Biochemist: The target is a bacterial DUF4258 domain-containing protein, possibly just one domain of it: MDILVKIKRLVISRKVIFTSKAREERQSNGITIEEIFESIINAPSIYKTILSTSEFKKKKKEKLYIIIGSTFDGKLIYTKGAIRKINNTEEFYILISSKWSVYE

The starting antibody Fv, numbered sequentially along each chain, is: VH: EVQLVESGGGLVQPGGSLRLSCAASGFTVSTNLIHWVRQAPGKGLEWVASIYPSIDGTSYADSVKGRFTISADTSKNTAYLQMNSLRAEDTAVYYCARGRGRGGLISPGAGFDYWGQGTLVTVSS VL: DIQMTQSPSSLSASVGDRVTITCRASQSDELSSFAWYQQKPGKAPKLLIYSASRLQSGVPSRFSGSRSGTDFTLTISSLQPEDFATYYCQQGAFSRSYTFGQGTKVELK

This is the structural model for those sequences.
Amino acid sequence: MDILVKIKRLVISRKVIFTSKAREERQSNGITIEEIFESIINAPSIYKTILSTSEFKKKKKEKLYIIIGSTFDGKLIYTKGAIRKINNTEEFYILISSKWSVYE
Amino acid sequence: EVQLVESGGGLVQPGGSLRLSCAASGFTVSTNLIHWVRQAPGKGLEWVASIYPSIDGTSYADSVKGRFTISADTSKNTAYLQMNSLRAEDTAVYYCARGRGRGGLISPGAGFDYWGQGTLVTVSS
Amino acid sequence: DIQMTQSPSSLSASVGDRVTITCRASQSDELSSFAWYQQKPGKAPKLLIYSASRLQSGVPSRFSGSRSGTDFTLTISSLQPEDFATYYCQQGAFSRSYTFGQGTKVELK
Repeated sequence: MDILVKIKRLVISRKVIFTSKAREERQSNGITIEEIFESIINAPSIYKTILSTSEFKKKKKEKLYIIIGSTFDGKLIYTKGAIRKINNTEEFYILISSKWSVYE
Repeated sequence: EVQLVESGGGLVQPGGSLRLSCAASGFTVSTNLIHWVRQAPGKGLEWVASIYPSIDGTSYADSVKGRFTISADTSKNTAYLQMNSLRAEDTAVYYCARGRGRGGLISPGAGFDYWGQGTLVTVSS
Repeated sequence: DIQMTQSPSSLSASVGDRVTITCRASQSDELSSFAWYQQKPGKAPKLLIYSASRLQSGVPSRFSGSRSGTDFTLTISSLQPEDFATYYCQQGAFSRSYTFGQGTKVELK
């Protein structure tokens, strides 16, 4: 399955968890949850995929997806997220960062 | 102009099946959210099912899970509700509705901005 | 499931009156959205308010919506004869079931 389609299915199904950082960024930027969901659902592609790793331990790397997408009103939102299993049965999209984007 | 036209309603016996159609014009079904909402005579509104065809995302009310299937045919710009194992309590006017959208952009939680005029389903011996 | 308790179930008012209809959600859920609809006899519902307080295009400005915690309010600032209708609130999300209130019938004297 296309990773972006998988992410969009998780978002539209409300299988989303905001980290404290992402929640704080959203709130301080005045971005609604609806706008964040719009930006991901409307995104044409994943902007960048990066690997999260400890420099010193080289444990299993987690893929982080950067998505820059448009709200319904045409504003751009930057999100960073990861797909994680919860309770060994169900995948969730974990939003790690969410803020207005100045990038195109 | 955005329009939704339901069809396929009628009289059916309990345990029977019926397929409803929702023909859309003025927008593309594949890139929009489509919902089915029903209203029993003299009663309120009850959401039934939703589809986002672009990602084949579906959801169903508990009262219809396992009996109803929502689908879309993007080449015909039409959504469908297949209703199986019908019961008397399924008797209602069935509306299709569009989730709020514009120019290929959607807002998944922003209400249902366009509705058809409905098609009557009567489940009776 | 989130229950929507709408009040009152019916009311009578005069032209020019301020009308307030309230919905209460059984629990708060920041992941859900909230809307108000108007339905006239024999017609499909019409969206008035989405995202709790945003006015749908083409809806008169006498309609407004607000939210306080789990309480959602539709206000008609000056009732007009064409506002005779039944009003429904809605809460929910794509995957969490959309739930409508039971409706409020507004009758003009």

Where do they meet?

Structural biologist: Mostly along the target's helices and a loop bearing Phe72. Heavy-chain Tyr52 and Ile106 rest on target Ile41, while heavy-chain Arg100, Arg102 and Leu105 gather around Phe72. The light-chain CDR-L1 loop meets target Ile33. All structures and binding outcomes here are computed predictions, not measurements.

Biochemist: Is binding lost with heavy-chain G101S plus light-chain L31I and A93L?

Structural biologist: No, predicted binding improves, and this becomes the working design. Light-chain Ile31 keeps target Ile33 and adds Arg14 and Phe37. Light-chain Leu93 lies against Arg14, which alanine only grazed, while heavy-chain position 101 still just brushes target Phe72. Better nonpolar coverage may help, but the swaps arrive together.

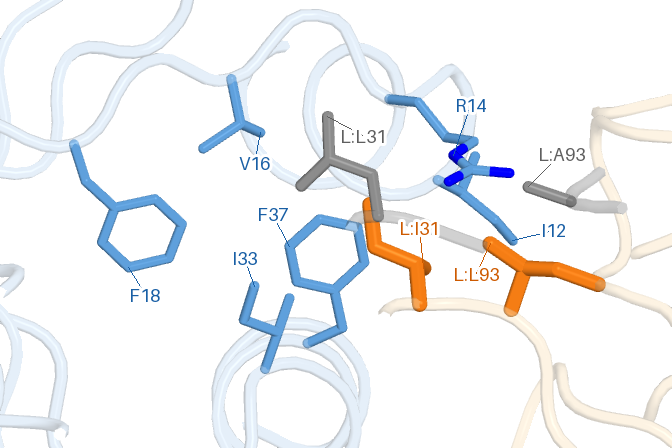
Light-chain L31I and A93L, with old side chains gray and new ones orange, near target Arg14, Ile33 and Phe37 in blue. In every panel, a dashed line is a polar contact in that particular model; a bond that most other predictions lack is treated as absent in the text.

Biochemist: What do heavy-chain R102I and I106M with light-chain R54H do to binding?

Structural biologist: Nothing notable; predicted binding holds steady. Both arginines' salt bridges to target Asp73 disappear, suggesting they are dispensable. Heavy-chain Met106, like isoleucine, covers target Ile41 and hydrogen-bonds through its backbone to Asn42. Ties like this aren't carried forward.

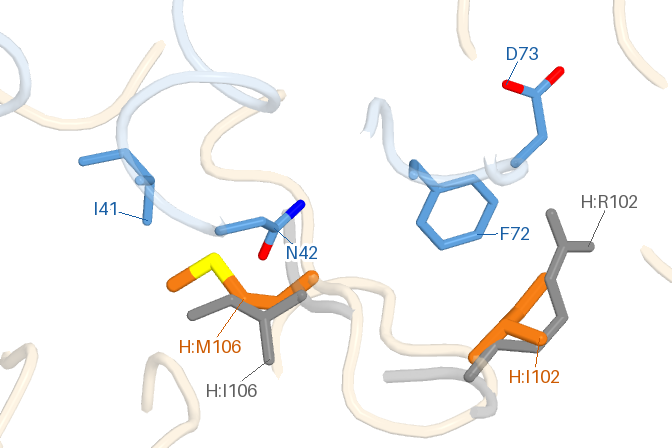
Heavy-chain I106M and R102I beside target Ile41, Asn42, Phe72 and Asp73.

Biochemist: How would you describe the impact of heavy-chain R102I alone?

Structural biologist: Negligible, the prediction says. This CDR-H3 residue gives up its salt bridge to target Asp73 and its hydrogen bond to the Phe72 backbone, but still leans on Phe72. Water may compete for those polar partners, making the bonds worth little.

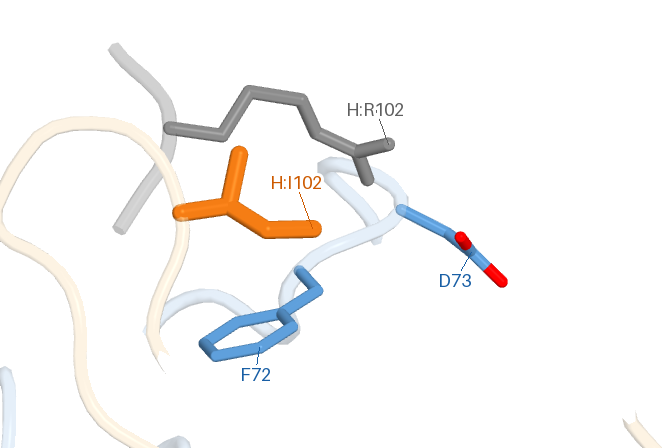
Heavy-chain R102I beside target Phe72 and Asp73.

Biochemist: Is binding lost with heavy-chain Y52S, D56E and S107I?

Structural biologist: Yes, predicted binding declines sharply, and the design is dropped. No reliable placement emerges, so the new contacts are unknown. In the working design, heavy-chain Tyr52 covers target Ile41, Asp56 skims target Arg9, and Ser107 hydrogen-bonds to target Glu38. Losing the ring or that bond could be costly.

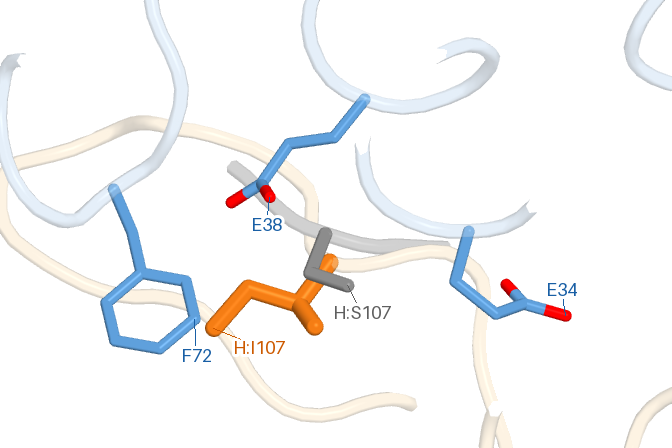
Heavy-chain S107I with target Glu34, Glu38 and Phe72.

Biochemist: What does light-chain I31L do to binding?

Structural biologist: Modelled binding holds steady, so Ile31 stays. The restored leucine keeps target Ile33 but lets go of Arg14 and Phe37. The earlier gain therefore probably owes more to light-chain A93L, heavy-chain G101S or both.

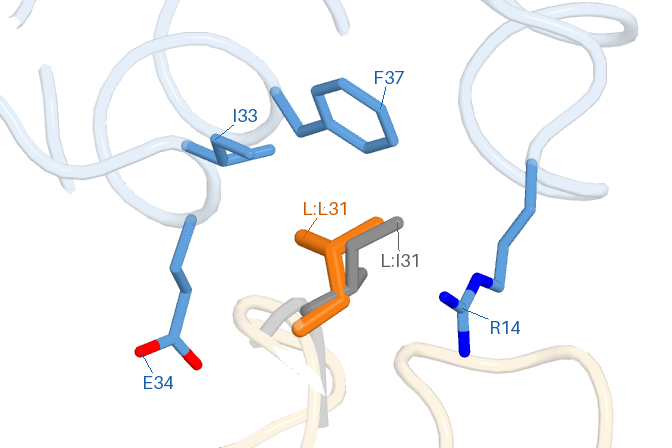
Light-chain I31L near target Arg14, Ile33 and Phe37.

Biochemist: How would you describe the impact of light-chain S33T?

Structural biologist: Negative, going by the prediction, so serine stays. In CDR-L1, serine hardly reaches target Glu34, whereas threonine presses against it. An extra methyl beside a carboxylate may be unwelcome, though the contacts don't settle the cause.

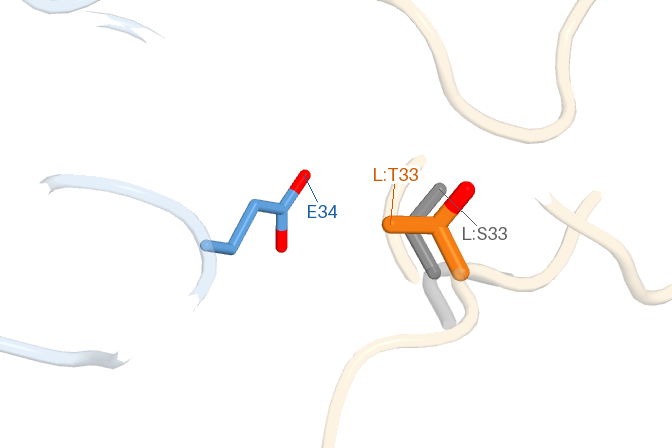
Light-chain S33T beside target Glu34.

Biochemist: Is binding lost with heavy-chain L105W?

Structural biologist: No, it's predicted to be preserved. Tryptophan keeps leucine's contacts with target Asn42, Ser70 and Phe72 and adds Thr71. However, heavy-chain Arg100 and Ser107 come off Phe72, so the larger ring may simply trade contacts with its neighbours. Leucine stays.

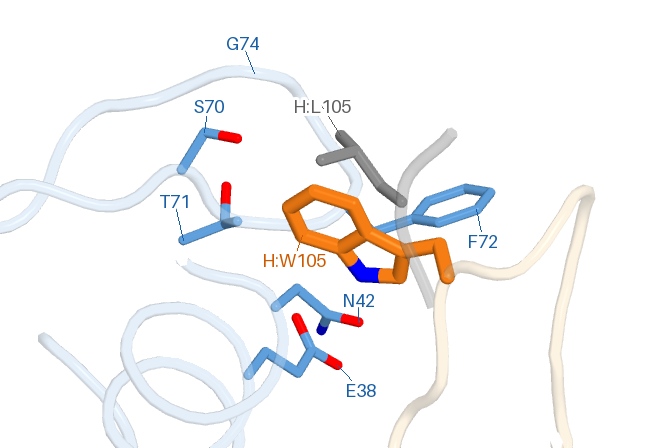
Heavy-chain L105W among target Asn42, Ser70, Thr71 and Phe72.

Biochemist: What do heavy-chain S54Y and I106F with light-chain R54L do to binding?

Structural biologist: Nothing notable is predicted, and none is kept. Heavy-chain Tyr54 finds no lasting partner where serine grazed target Val5. Heavy-chain Phe106 repeats isoleucine's contacts with target Ile41 and Asn42. Light-chain Leu54 cannot form the salt bridge to target Asp73, which again seems expendable.

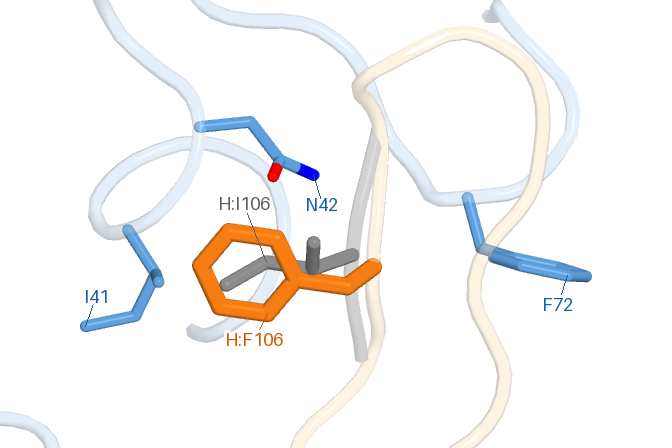
Heavy-chain I106F near target Ile41, Asn42 and Phe72.

Biochemist: How would you describe the impact of light-chain I31L, G92H and F94G?

Structural biologist: Most likely negligible, as modelled. Light-chain Leu31 leaves target Phe37, reaches Val16 and Phe18, and makes a backbone hydrogen bond to Arg14. Light-chain His92 also bonds to Arg14, where glycine had no partner, but removing the Phe94 ring sacrifices contact with target Ile12. Gains and losses may cancel, and the working design stands.

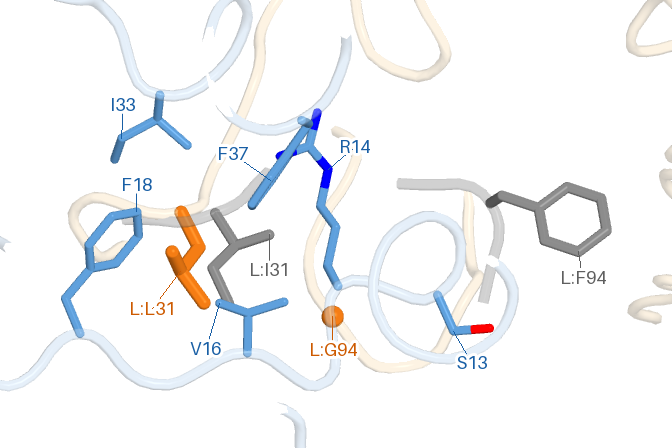
Light-chain I31L and F94G near target Arg14, Val16, Phe18 and Ile33, with the old binder laid onto the new pose.

Biochemist: Is binding lost with heavy-chain L105K, I106F and S107P?

Structural biologist: Yes, computed binding falls steeply, so these are discarded. Heavy-chain Lys105 retains only target Phe72, Phe106 keeps target Ile41 but lacks the backbone bond to Asn42, and Pro107 loses target Glu38 and Phe72. Since Phe106 is tolerated in another design, I suspect lysine's charge or proline's constraint on the loop.

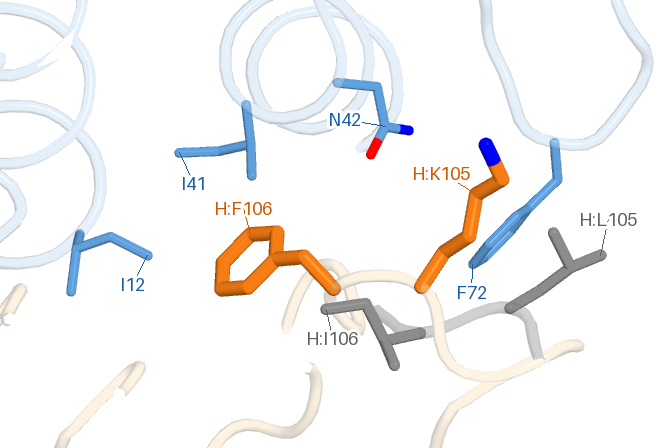
Heavy-chain L105K and I106F near target Ile41, Asn42 and Phe72, with the old binder superimposed on the new pose.

Biochemist: What does heavy-chain S107H do to binding?

Structural biologist: It greatly weakens predicted binding, so serine stays. Histidine keeps serine's contacts with target Glu38 and Phe72 and even adds a hydrogen bond to Glu34. The contacts don't explain this loss.

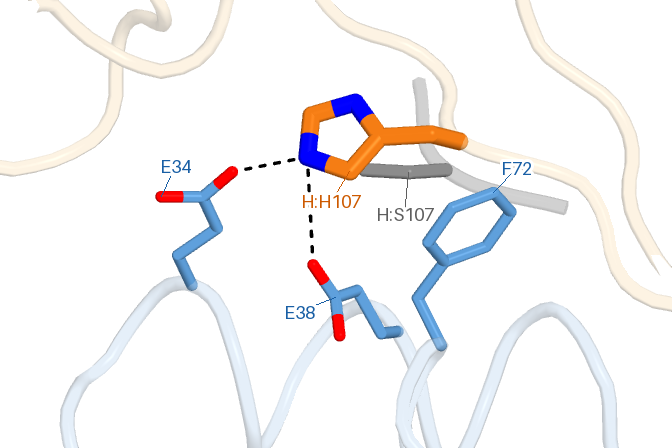
Heavy-chain S107H beside target Glu34, Glu38 and Phe72.

Biochemist: How would you describe the impact of heavy-chain Y52R and I106D with light-chain S33R?

Structural biologist: Strongly negative in the prediction, with no dependable complex to inspect, so nothing is kept. Both heavy-chain swaps put charges where uncharged side chains covered the hydrophobic target Ile41, plausibly a poor match. The light-chain arginine also adds bulk where serine skimmed target Glu34, so no single swap can be blamed.

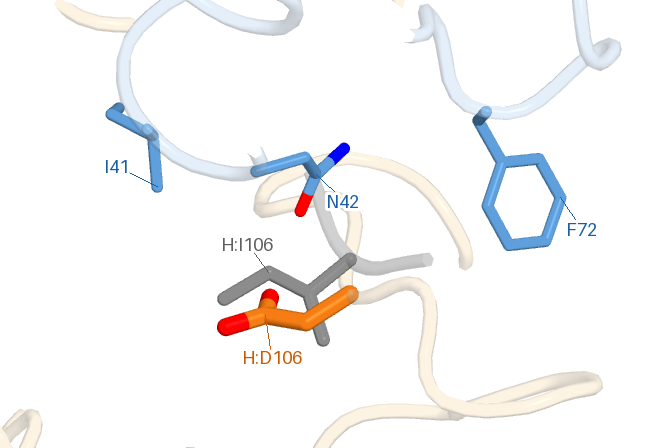
Heavy-chain I106D with target Ile41, Asn42 and Phe72.

Biochemist: Is binding lost with heavy-chain P108F?

Structural biologist: No, a gain is predicted, and the swap joins the working design. Proline in CDR-H3 scarcely reaches target Ile12 and Glu38. Phenylalanine settles against Ile12, Arg14 and Phe37, with a backbone hydrogen bond to Glu38. Its ring probably fills a largely nonpolar patch between the helices. Light-chain Leu93 also gains a backbone bond to target Arg14.

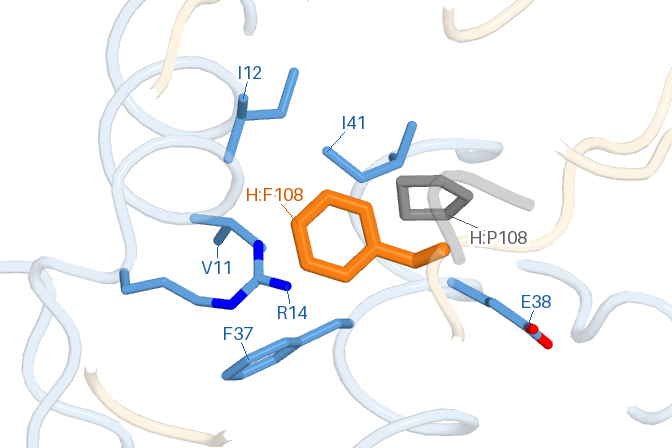
Heavy-chain P108F among target Ile12, Arg14, Phe37 and Glu38.

Biochemist: What does heavy-chain I106Q do to binding?

Structural biologist: Predicted binding stays level with the new working design, which keeps isoleucine. Glutamine loses the packing against target Ile41 but retains the backbone hydrogen bond to Asn42. That bond may matter more than a hydrophobic side chain here.

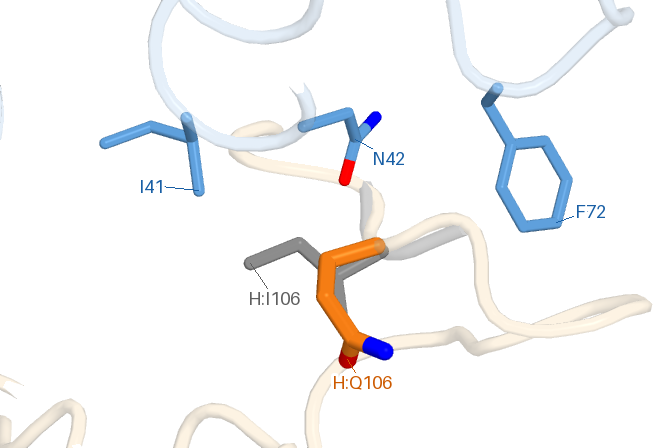
Heavy-chain I106Q near target Ile41, Asn42 and Phe72.

Biochemist: How would you describe the impact of heavy-chain R102G?

Structural biologist: Negligible, as computed. Glycine loses the polar bonds to target Phe72 and Asp73 and only brushes Phe72. Together with the isoleucine result, this suggests that the arginine contributes little, although it stays.

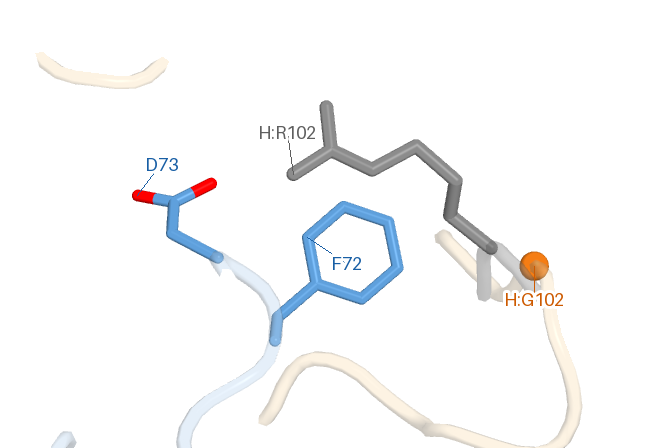
Heavy-chain R102G beside target Phe72 and Asp73.

Biochemist: Is binding lost with heavy-chain S107W plus light-chain D29Q and F94R?

Structural biologist: No, modelled binding is preserved, though the swaps aren't adopted. Heavy-chain Trp107 keeps target Phe72 without serine's hydrogen bonds to Glu34 and Glu38. Light-chain Gln29 loses faint contacts with target Gln27 and Ile33. Light-chain Phe94 by now covers target Val16, Phe18, Ile33 and Phe37, whereas arginine merely grazes Arg14.

Heavy-chain Phe108 gains packing against target Glu34 and Glu38, which might compensate. Size alone can't explain why tryptophan is tolerated and histidine isn't, and the surrounding sequences differ.

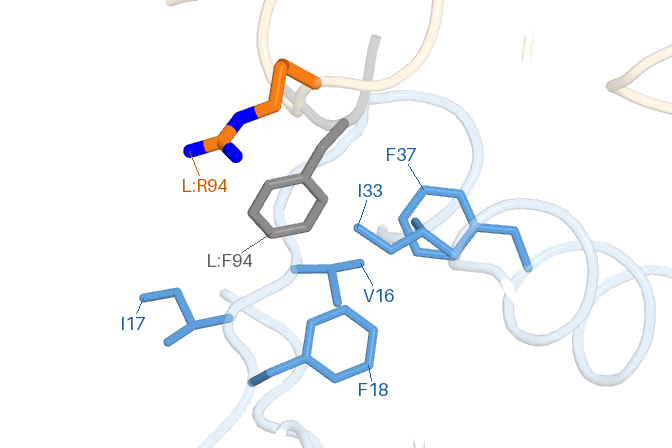
Light-chain F94R near target Val16, Phe18, Ile33 and Phe37.

Biochemist: Which design comes out best?

Structural biologist: The one carrying heavy-chain G101S and P108F with light-chain L31I and A93L. Its interface is modelled confidently, and it is predicted to bind far better than the start: VH: EVQLVESGGGLVQPGGSLRLSCAASGFTVSTNLIHWVRQAPGKGLEWVASIYPSIDGTSYADSVKGRFTISADTSKNTAYLQMNSLRAEDTAVYYCARGRSRGGLISFGAGFDYWGQGTLVTVSS VL: DIQMTQSPSSLSASVGDRVTITCRASQSDEISSFAWYQQKPGKAPKLLIYSASRLQSGVPSRFSGSRSGTDFTLTISSLQPEDFATYYCQQGLFSRSYTFGQGTKVELK

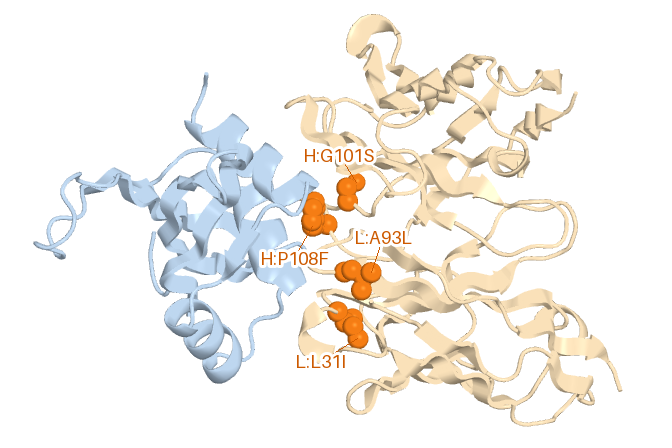
The whole final complex, with the target pale blue, the binder pale orange and side chains changed from the start as orange spheres.

Biochemist: So what does this target want from a binder?

Structural biologist: The predictions favor hydrophobic coverage around target Ile12, Arg14 and Phe37, most clearly from an aromatic ring at heavy-chain 108 and possibly from leucine at light-chain 93. Heavy-chain Tyr52, Ile55 and Leu105 extend the packing from the target's first helix across Ile41 to Phe72. Heavy-chain 106 accepts varied uncharged side chains while its backbone bonds to target Asn42, and salt bridges to target Asp73 look optional.

Serine is the safest choice at heavy-chain 107 and light-chain 33, where histidine and threonine, respectively, lower predicted binding. More tentatively, since the evidence comes from combined swaps, the predictions disfavor removing the heavy-chain Tyr52 ring, putting charges at heavy-chain 105 or 106, and using proline or isoleucine at heavy-chain 107.